The target is a transcriptional regulator from Gammaproteobacteria, possibly a single domain of it.

Target sequence: MNCNPINWEDVPYTPSKYDDVTVPNGVVSIIVDQDVSILAAWRIYRGLSQYEVAEKLNTAQSTVSQWEASDRPQKRTREKLAALYNCTPEQLIP

Starting nanobody, numbered sequentially along the chain like the target: QVQLQESGGGLVQAGGSLRLSCAASGNISSFYTVGWYRQAPGKEREFVASIFRGGLKLYADSVKGRFTISRDNAKNTVYLQMNSLKPEDTAVYYCAVRERRRGSTGYRTDYWGQGTQVTVSS

All structures and binding effects here are computed predictions, not measurements.

## Round 1: Tyr59 and Tyr107

Does Tyr59Phe + Tyr107His make the nanobody less sticky toward the target? No, it is predicted to be about equally sticky.

Binder position 59, in CDR2, loses a hydroxyl, while position 107, in CDR3, takes a smaller, more polar ring. Neither the starting design nor the variant settles into a reliable pose, so there are no contacts to compare. The starting sequence remains the working design.

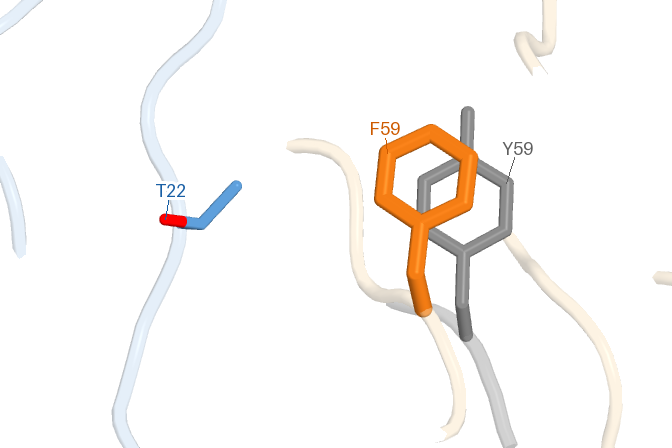
Tyr59Phe near target Thr22, with the old side chain in gray, the new one in orange and target residues in blue. These views use one predicted model apiece and draw its polar contacts as dashes; only those that persist from model to model count as bonds in the text.

## Round 2: Arg53 and Lys57

Would Arg53Lys + Lys57Glu bind better or worse than the working design? Worse, according to the prediction.

Both edits lie in CDR2. The first keeps a positive charge but has fewer hydrogen-bond donors, and the second reverses a charge. A less positive loop may suit this acid-rich target poorly, but the pose is uncertain and either edit could be responsible. Both are dropped.

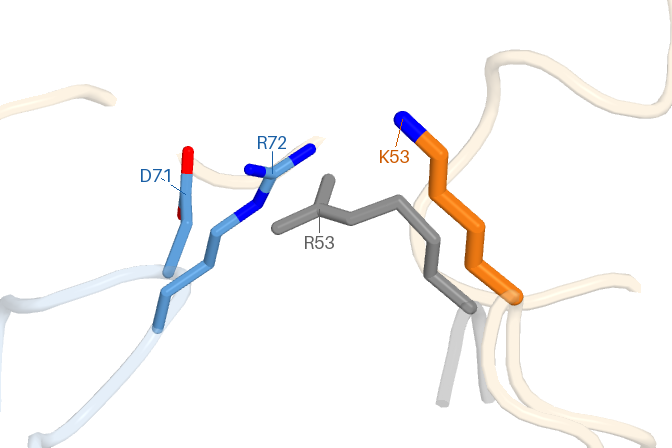
Arg53Lys with target Asp71 and Arg72.

## Round 3: Phe52 and Leu56

Is Phe52Pro + Leu56Glu a stronger binder than the working design? No, it is predicted to be weaker.

CDR2 gives up two hydrophobic side chains for a backbone-constraining proline and a carboxylate. Lost nonpolar surface or a distorted loop could explain the decline, though no dependable contacts exist to show it. The pair is set aside.

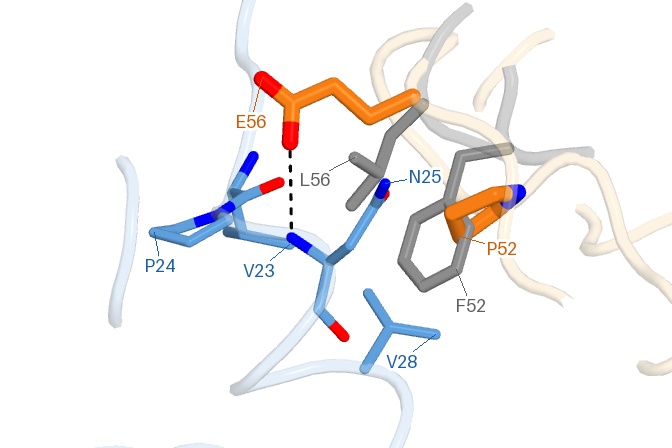
Leu56Glu + Phe52Pro with target Val23, Pro24, Asn25 and Val28.

## Round 4: Leu56 and Tyr59

Does Leu56Trp + Tyr59Pro compromise binding? Yes, the modelled binding suffers.

Binder position 56 stays hydrophobic but becomes much bulkier, and proline at 59 removes both an aromatic ring and a backbone hydrogen-bond donor. Either might disturb CDR2. The pose remains unresolved, and the working design stands.

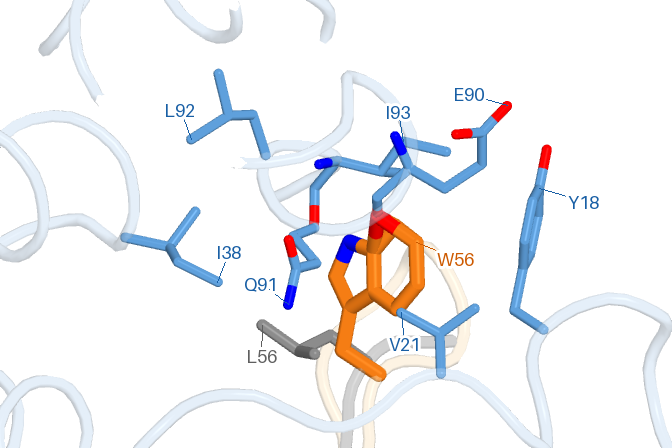
Leu56Trp with target Tyr18, Val21, Ile38 and Ile93.

## Round 5: Leu56

Would Leu56Phe strengthen the binder's grip? No, it is expected to weaken it.

This edit comes alone, so the loss belongs to binder position 56. Phenylalanine is hydrophobic like leucine, but larger and flat. Together with the glutamate and tryptophan variants, this suggests that the site prefers a moderately sized aliphatic group, although no trustworthy pose confirms it. Leucine stays.

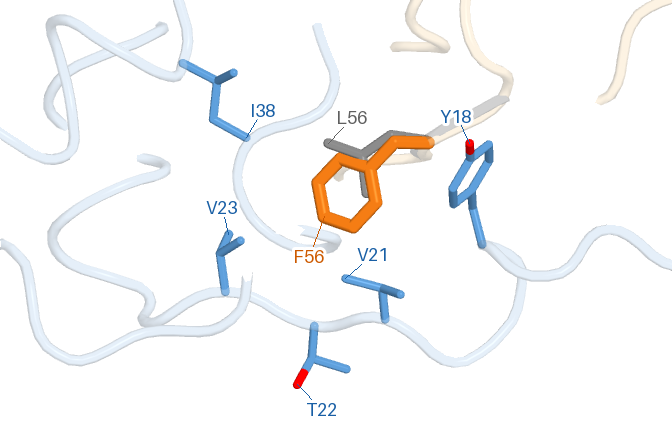
Leu56Phe with target Tyr18, Val21, Val23 and Ile38.

## Round 6: Tyr32 and Arg53

Does Tyr32Ser + Arg53Ile tend to improve or spoil binding? The calculation says it tends to spoil it.

CDR1 loses an aromatic ring and CDR2 loses a positive charge. Serine keeps a hydroxyl but has little of tyrosine's reach or surface. With the binder's placement still unclear, the cost cannot be divided between the edits, and neither is kept.

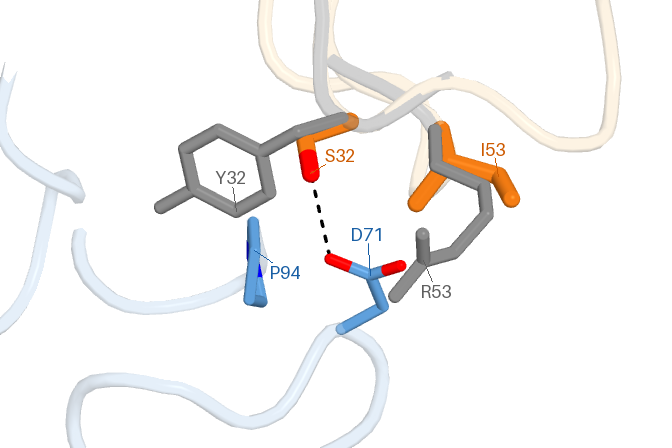
Arg53Ile + Tyr32Ser with target Asp71 and Pro94.

## Round 7: Leu58

With Leu58Phe, does the binder become less sticky? Yes, it is predicted to be less sticky.

A second CDR2 leucine fares worse as an aromatic residue. The rigid ring may fit less well than a branched chain, but neither version is docked reliably enough to tell. Leu58 is retained.

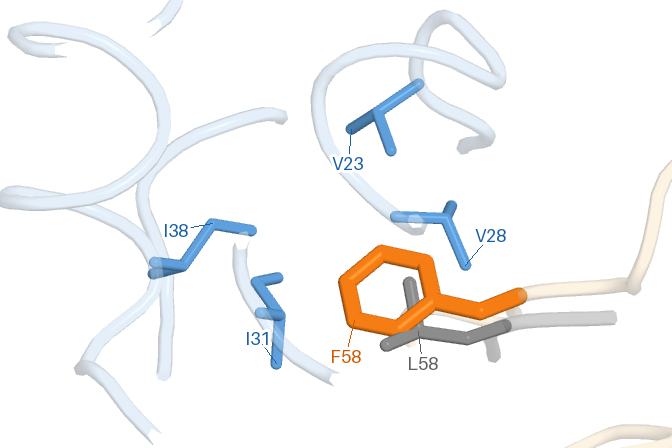
Leu58Phe with target Val23, Val28, Ile31 and Ile38.

## Round 8: Tyr32

Would Tyr32Lys bind better or worse than the working design? It is computed to bind worse.

A flexible, charged chain replaces the CDR1 ring, this time with no accompanying edit. Since the serine variant also declined, the ring itself may matter. That inference rests on chemistry, as the pose is again uncertain. Tyrosine stays.

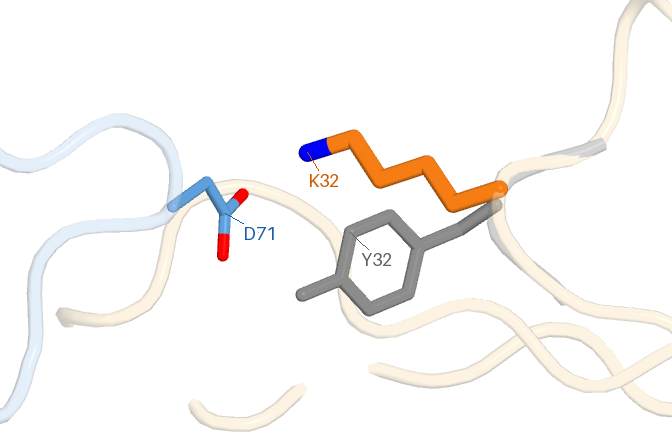
Tyr32Lys with target Asp71.

## Round 9: Tyr107 and Arg108

Is Tyr107Lys + Arg108Thr a stronger binder? No, the two designs are predicted to be roughly equivalent.

The pair effectively moves a positive charge one place along CDR3 and replaces a ring with a small polar group. No convincing interface emerges, so the tie says little about either position. The starting sequence is still the working design.

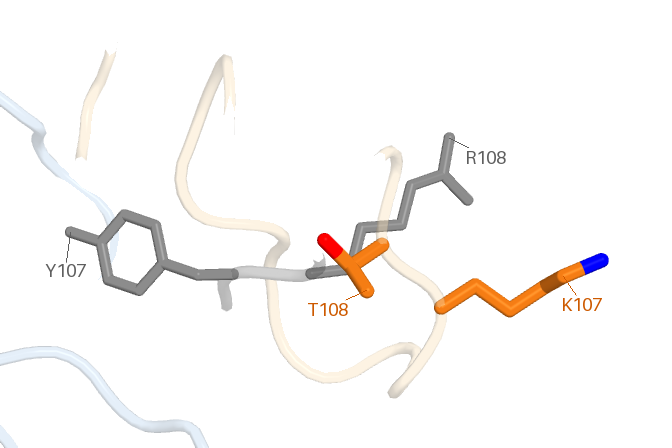
Close-up of Tyr107Lys + Arg108Thr on the binder.

## Round 10: Arg100 and Gly106

Does Arg100Leu + Gly106Thr compromise binding? No, it brings a large predicted improvement.

These CDR3 edits produce the first well-defined pose. Binder Leu100 rests against target Ser37 and Asp71, while binder Thr106 only grazes target Asp35 and Val36. Leucine may fit here more neatly than a long, charged arginine, and replacing glycine may restrain the loop. The edits arrive together, so neither can take the credit alone. Both enter the working design.

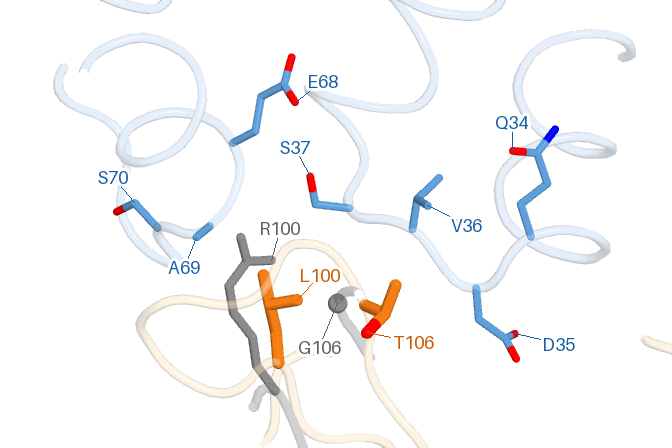
Arg100Leu + Gly106Thr with target Asp35, Val36, Ser37 and Ser70.

## Round 11: Arg53 and Leu56

Would Arg53Ala + Leu56Trp strengthen the grip? No, the predicted grip becomes far weaker.

In the working design, binder Arg53 lies against target Asp71, forms a salt bridge with it and hydrogen-bonds to its backbone, despite the like charge of target Arg72 nearby. Binder Leu56 nestles against target Val21 and Val23. The variant loses the defined pose.

Alanine cannot make arginine's polar bonds, and tryptophan may crowd the valines. Both readings agree with earlier rounds, but their shares of the loss are unknown. The edits are discarded.

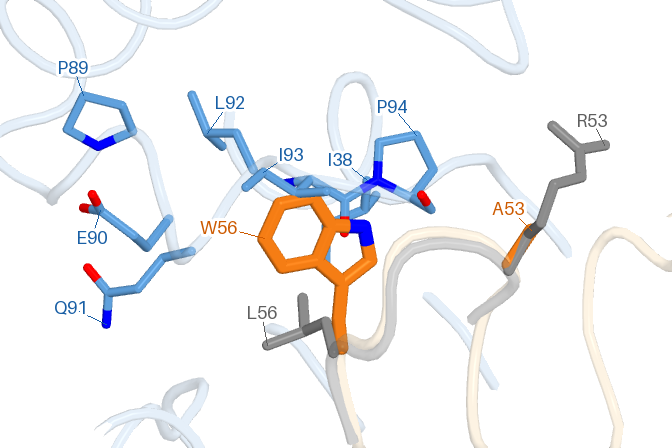
Leu56Trp + Arg53Ala with target Ile38, Glu90, Ile93 and Pro94.

## Round 12: Tyr32 and Lys57

Does Tyr32Thr + Lys57Tyr tend to improve or spoil binding? It is predicted to spoil it badly.

Before the edits, binder Tyr32 contacts target Ser37, Asp71 and Pro94 and hydrogen-bonds to the backbone of target Ile38. Binder Lys57 forms a salt bridge with target Asp19. Afterward, no reliable pose remains.

Threonine is probably too short to cover tyrosine's contacts, and a neutral tyrosine at 57 cannot form the salt bridge. This fits the earlier losses with serine or lysine at 32 and glutamate at 57, though either edit could dominate here. The working design is unchanged.

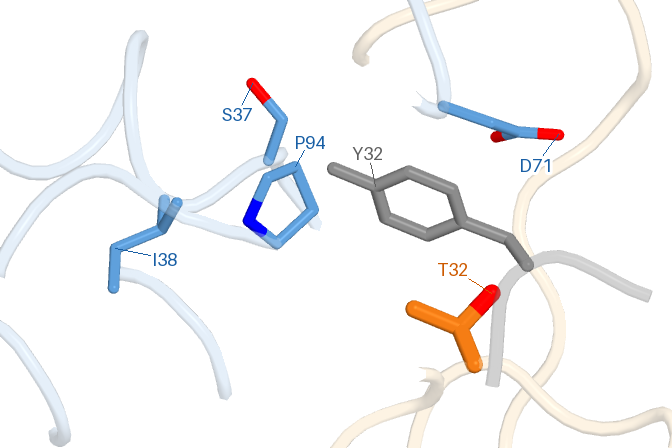
Tyr32Thr with target Ser37, Ile38, Asp71 and Pro94.

## Round 13: Thr105 and Tyr107

Does Thr105Ala + Tyr107Leu leave the binder less sticky? No, it is modelled as far stickier.

Both CDR3 positions keep their backbone-to-backbone hydrogen bonds, 105 with target Ser37 and 107 with target Asp35. Binder Ala105 still touches target Glu68 but gives up threonine's contact with target Ala69. Binder Leu107 keeps tyrosine's contact with Asp35 and adds one with target Val36.

The pose also shifts. Smaller nonpolar side chains may let CDR3 settle more snugly, with leucine offering valine a better partner than the histidine or lysine tried earlier. These modest contact changes do not fully explain so large a gain, and neither edit is tested alone. Both are carried forward.

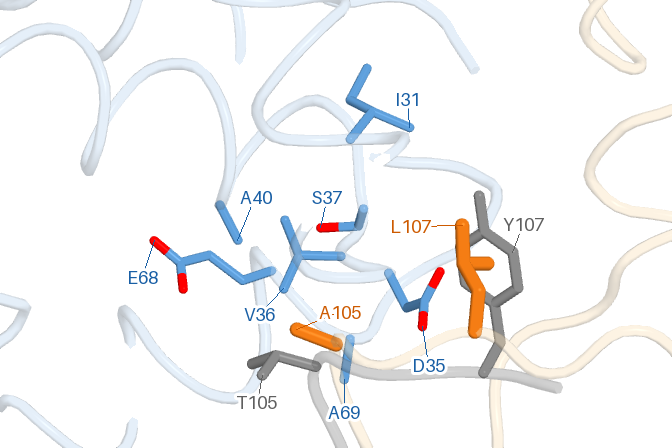
Thr105Ala + Tyr107Leu with target Asp35, Val36, Ser37, Glu68 and Ala69.

## Round 14: Gly54

Would Gly54Ser bind better or worse than the working design? Better, the prediction says.

Glycine at this CDR2 position makes a backbone hydrogen bond with target Pro94. Serine trades it for a hydrogen bond to the backbone of target Ile93 and sits against target Tyr18 and Ile93. Its neighbors gain too: binder Gly55 hydrogen-bonds through its backbone to target Ser16, and binder Leu56 now also reaches Tyr18 and Ile93.

A small polar side chain seems to seat the whole turn more closely. Ser54 joins the working design.

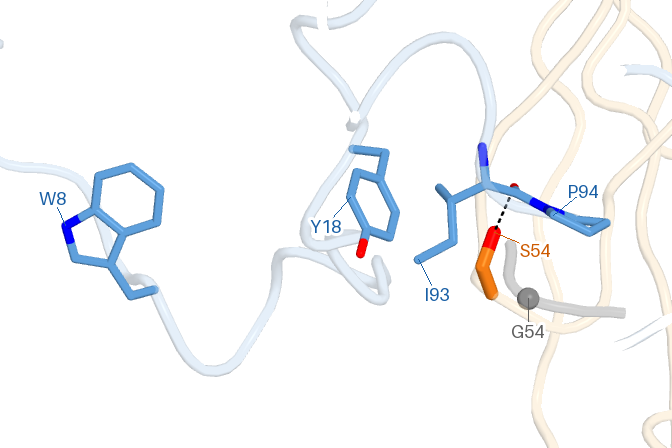
Gly54Ser with target Trp8, Tyr18, Ile93 and Pro94.

## Round 15: Ser54 and Leu56

Is Ser54Asp + Leu56Arg a stronger binder? No, it is expected to be far weaker.

In the working design, binder Ser54 bonds to the backbone of target Ile93, and binder Leu56 lies among target Tyr18, Val21, Val23 and Ile93. With both edits, the pose becomes unreliable.

The pair puts charges against a largely nonpolar patch, where shedding their water is probably costly. Aspartate also lacks serine's hydroxyl donor. Either edit might be enough to cause the loss, and neither is kept.

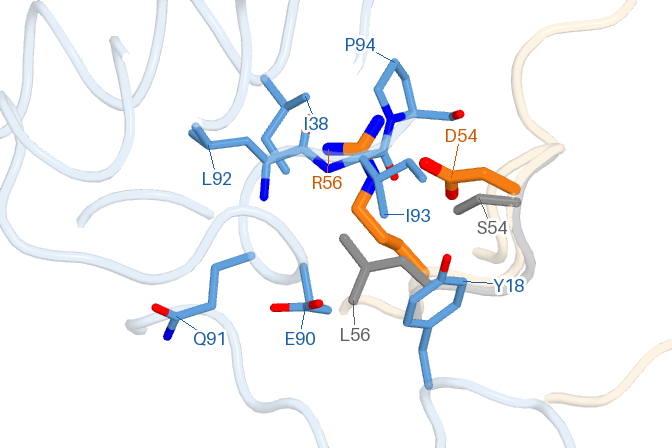
Leu56Arg + Ser54Asp with target Tyr18, Ile38, Ile93 and Pro94.

## Round 16: Ser104

Does Ser104Arg compromise binding? No, it about matches the working design in predicted strength.

Serine and arginine at this CDR3 position both merely brush target Ala69. The site probably faces mostly solvent, which would let it accept a large charged group without benefit. Ser104 stays.

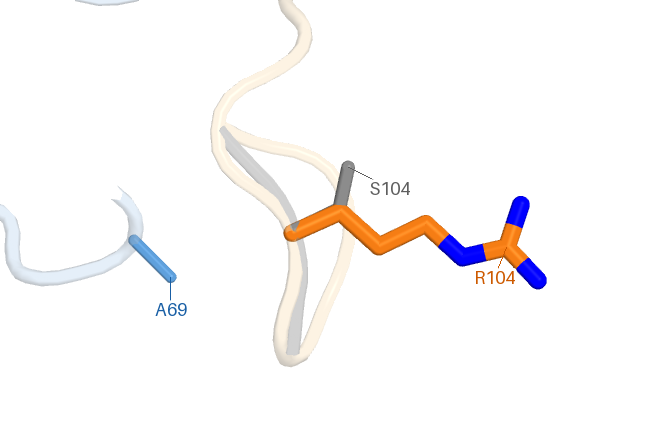
Ser104Arg with target Ala69.

## What the target wants

The best design is the one from round 14, carrying Gly54Ser + Arg100Leu + Thr105Ala + Gly106Thr + Tyr107Leu. It has a confidently modelled interface and is predicted to bind far better than the start.

Its sequence: QVQLQESGGGLVQAGGSLRLSCAASGNISSFYTVGWYRQAPGKEREFVASIFRSGLKLYADSVKGRFTISRDNAKNTVYLQMNSLKPEDTAVYYCAVRELRRGSATLRTDYWGQGTQVTVSS

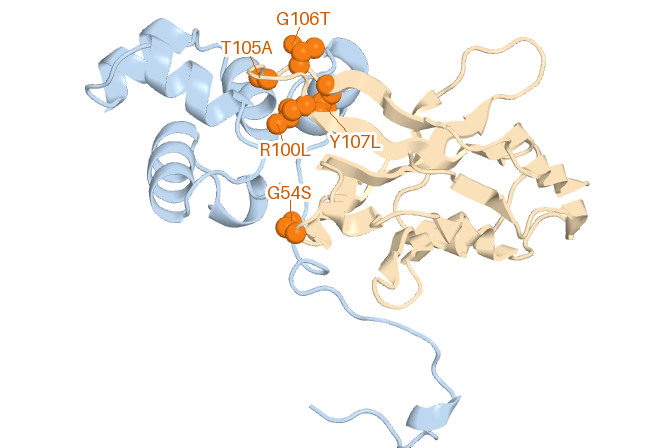
The whole final complex, with the target in pale blue, the binder in pale orange and side chains that differ from the start as orange spheres.

In CDR3, the predictions favor compact nonpolar side chains: Leu100 against target Ser37, Ser70 and Asp71, and Ala105 and Leu107 where the loop pairs its backbone with target Ser37 and Asp35. These arrive in paired edits, as does Thr106, so their individual worth is uncertain. Position 104 accepts serine or arginine.

In CDR2, the predictions favor a small hydrogen-bond donor at 54 and leucines at 56 and 58. Leu56 covers the target's Tyr18, Val21, Val23 and Ile93 patch, while Leu58 meets target Val23 and Val28. Aromatic residues serve elsewhere: binder Tyr32 spans target Ser37, Asp71 and Pro94, and binder Phe52 lies on target Ile38 and Pro94.

Positive binder residues meet the target's aspartates, Arg53 with Asp71, Lys57 with Asp19 and Arg98 with Asp35. The framework adds Phe47 against target Val28 and Val32, and Asp61 and Lys64 bonded to target Asn25. Arg98 and these framework residues are never edited, so their importance is untested.

The predictions argue against aromatic bulk at 56 or 58 and against losing the ring at 32. On the evidence of paired edits, they also discourage charges at 54 and 56, prolines in CDR2, and replacing Arg53 or Lys57.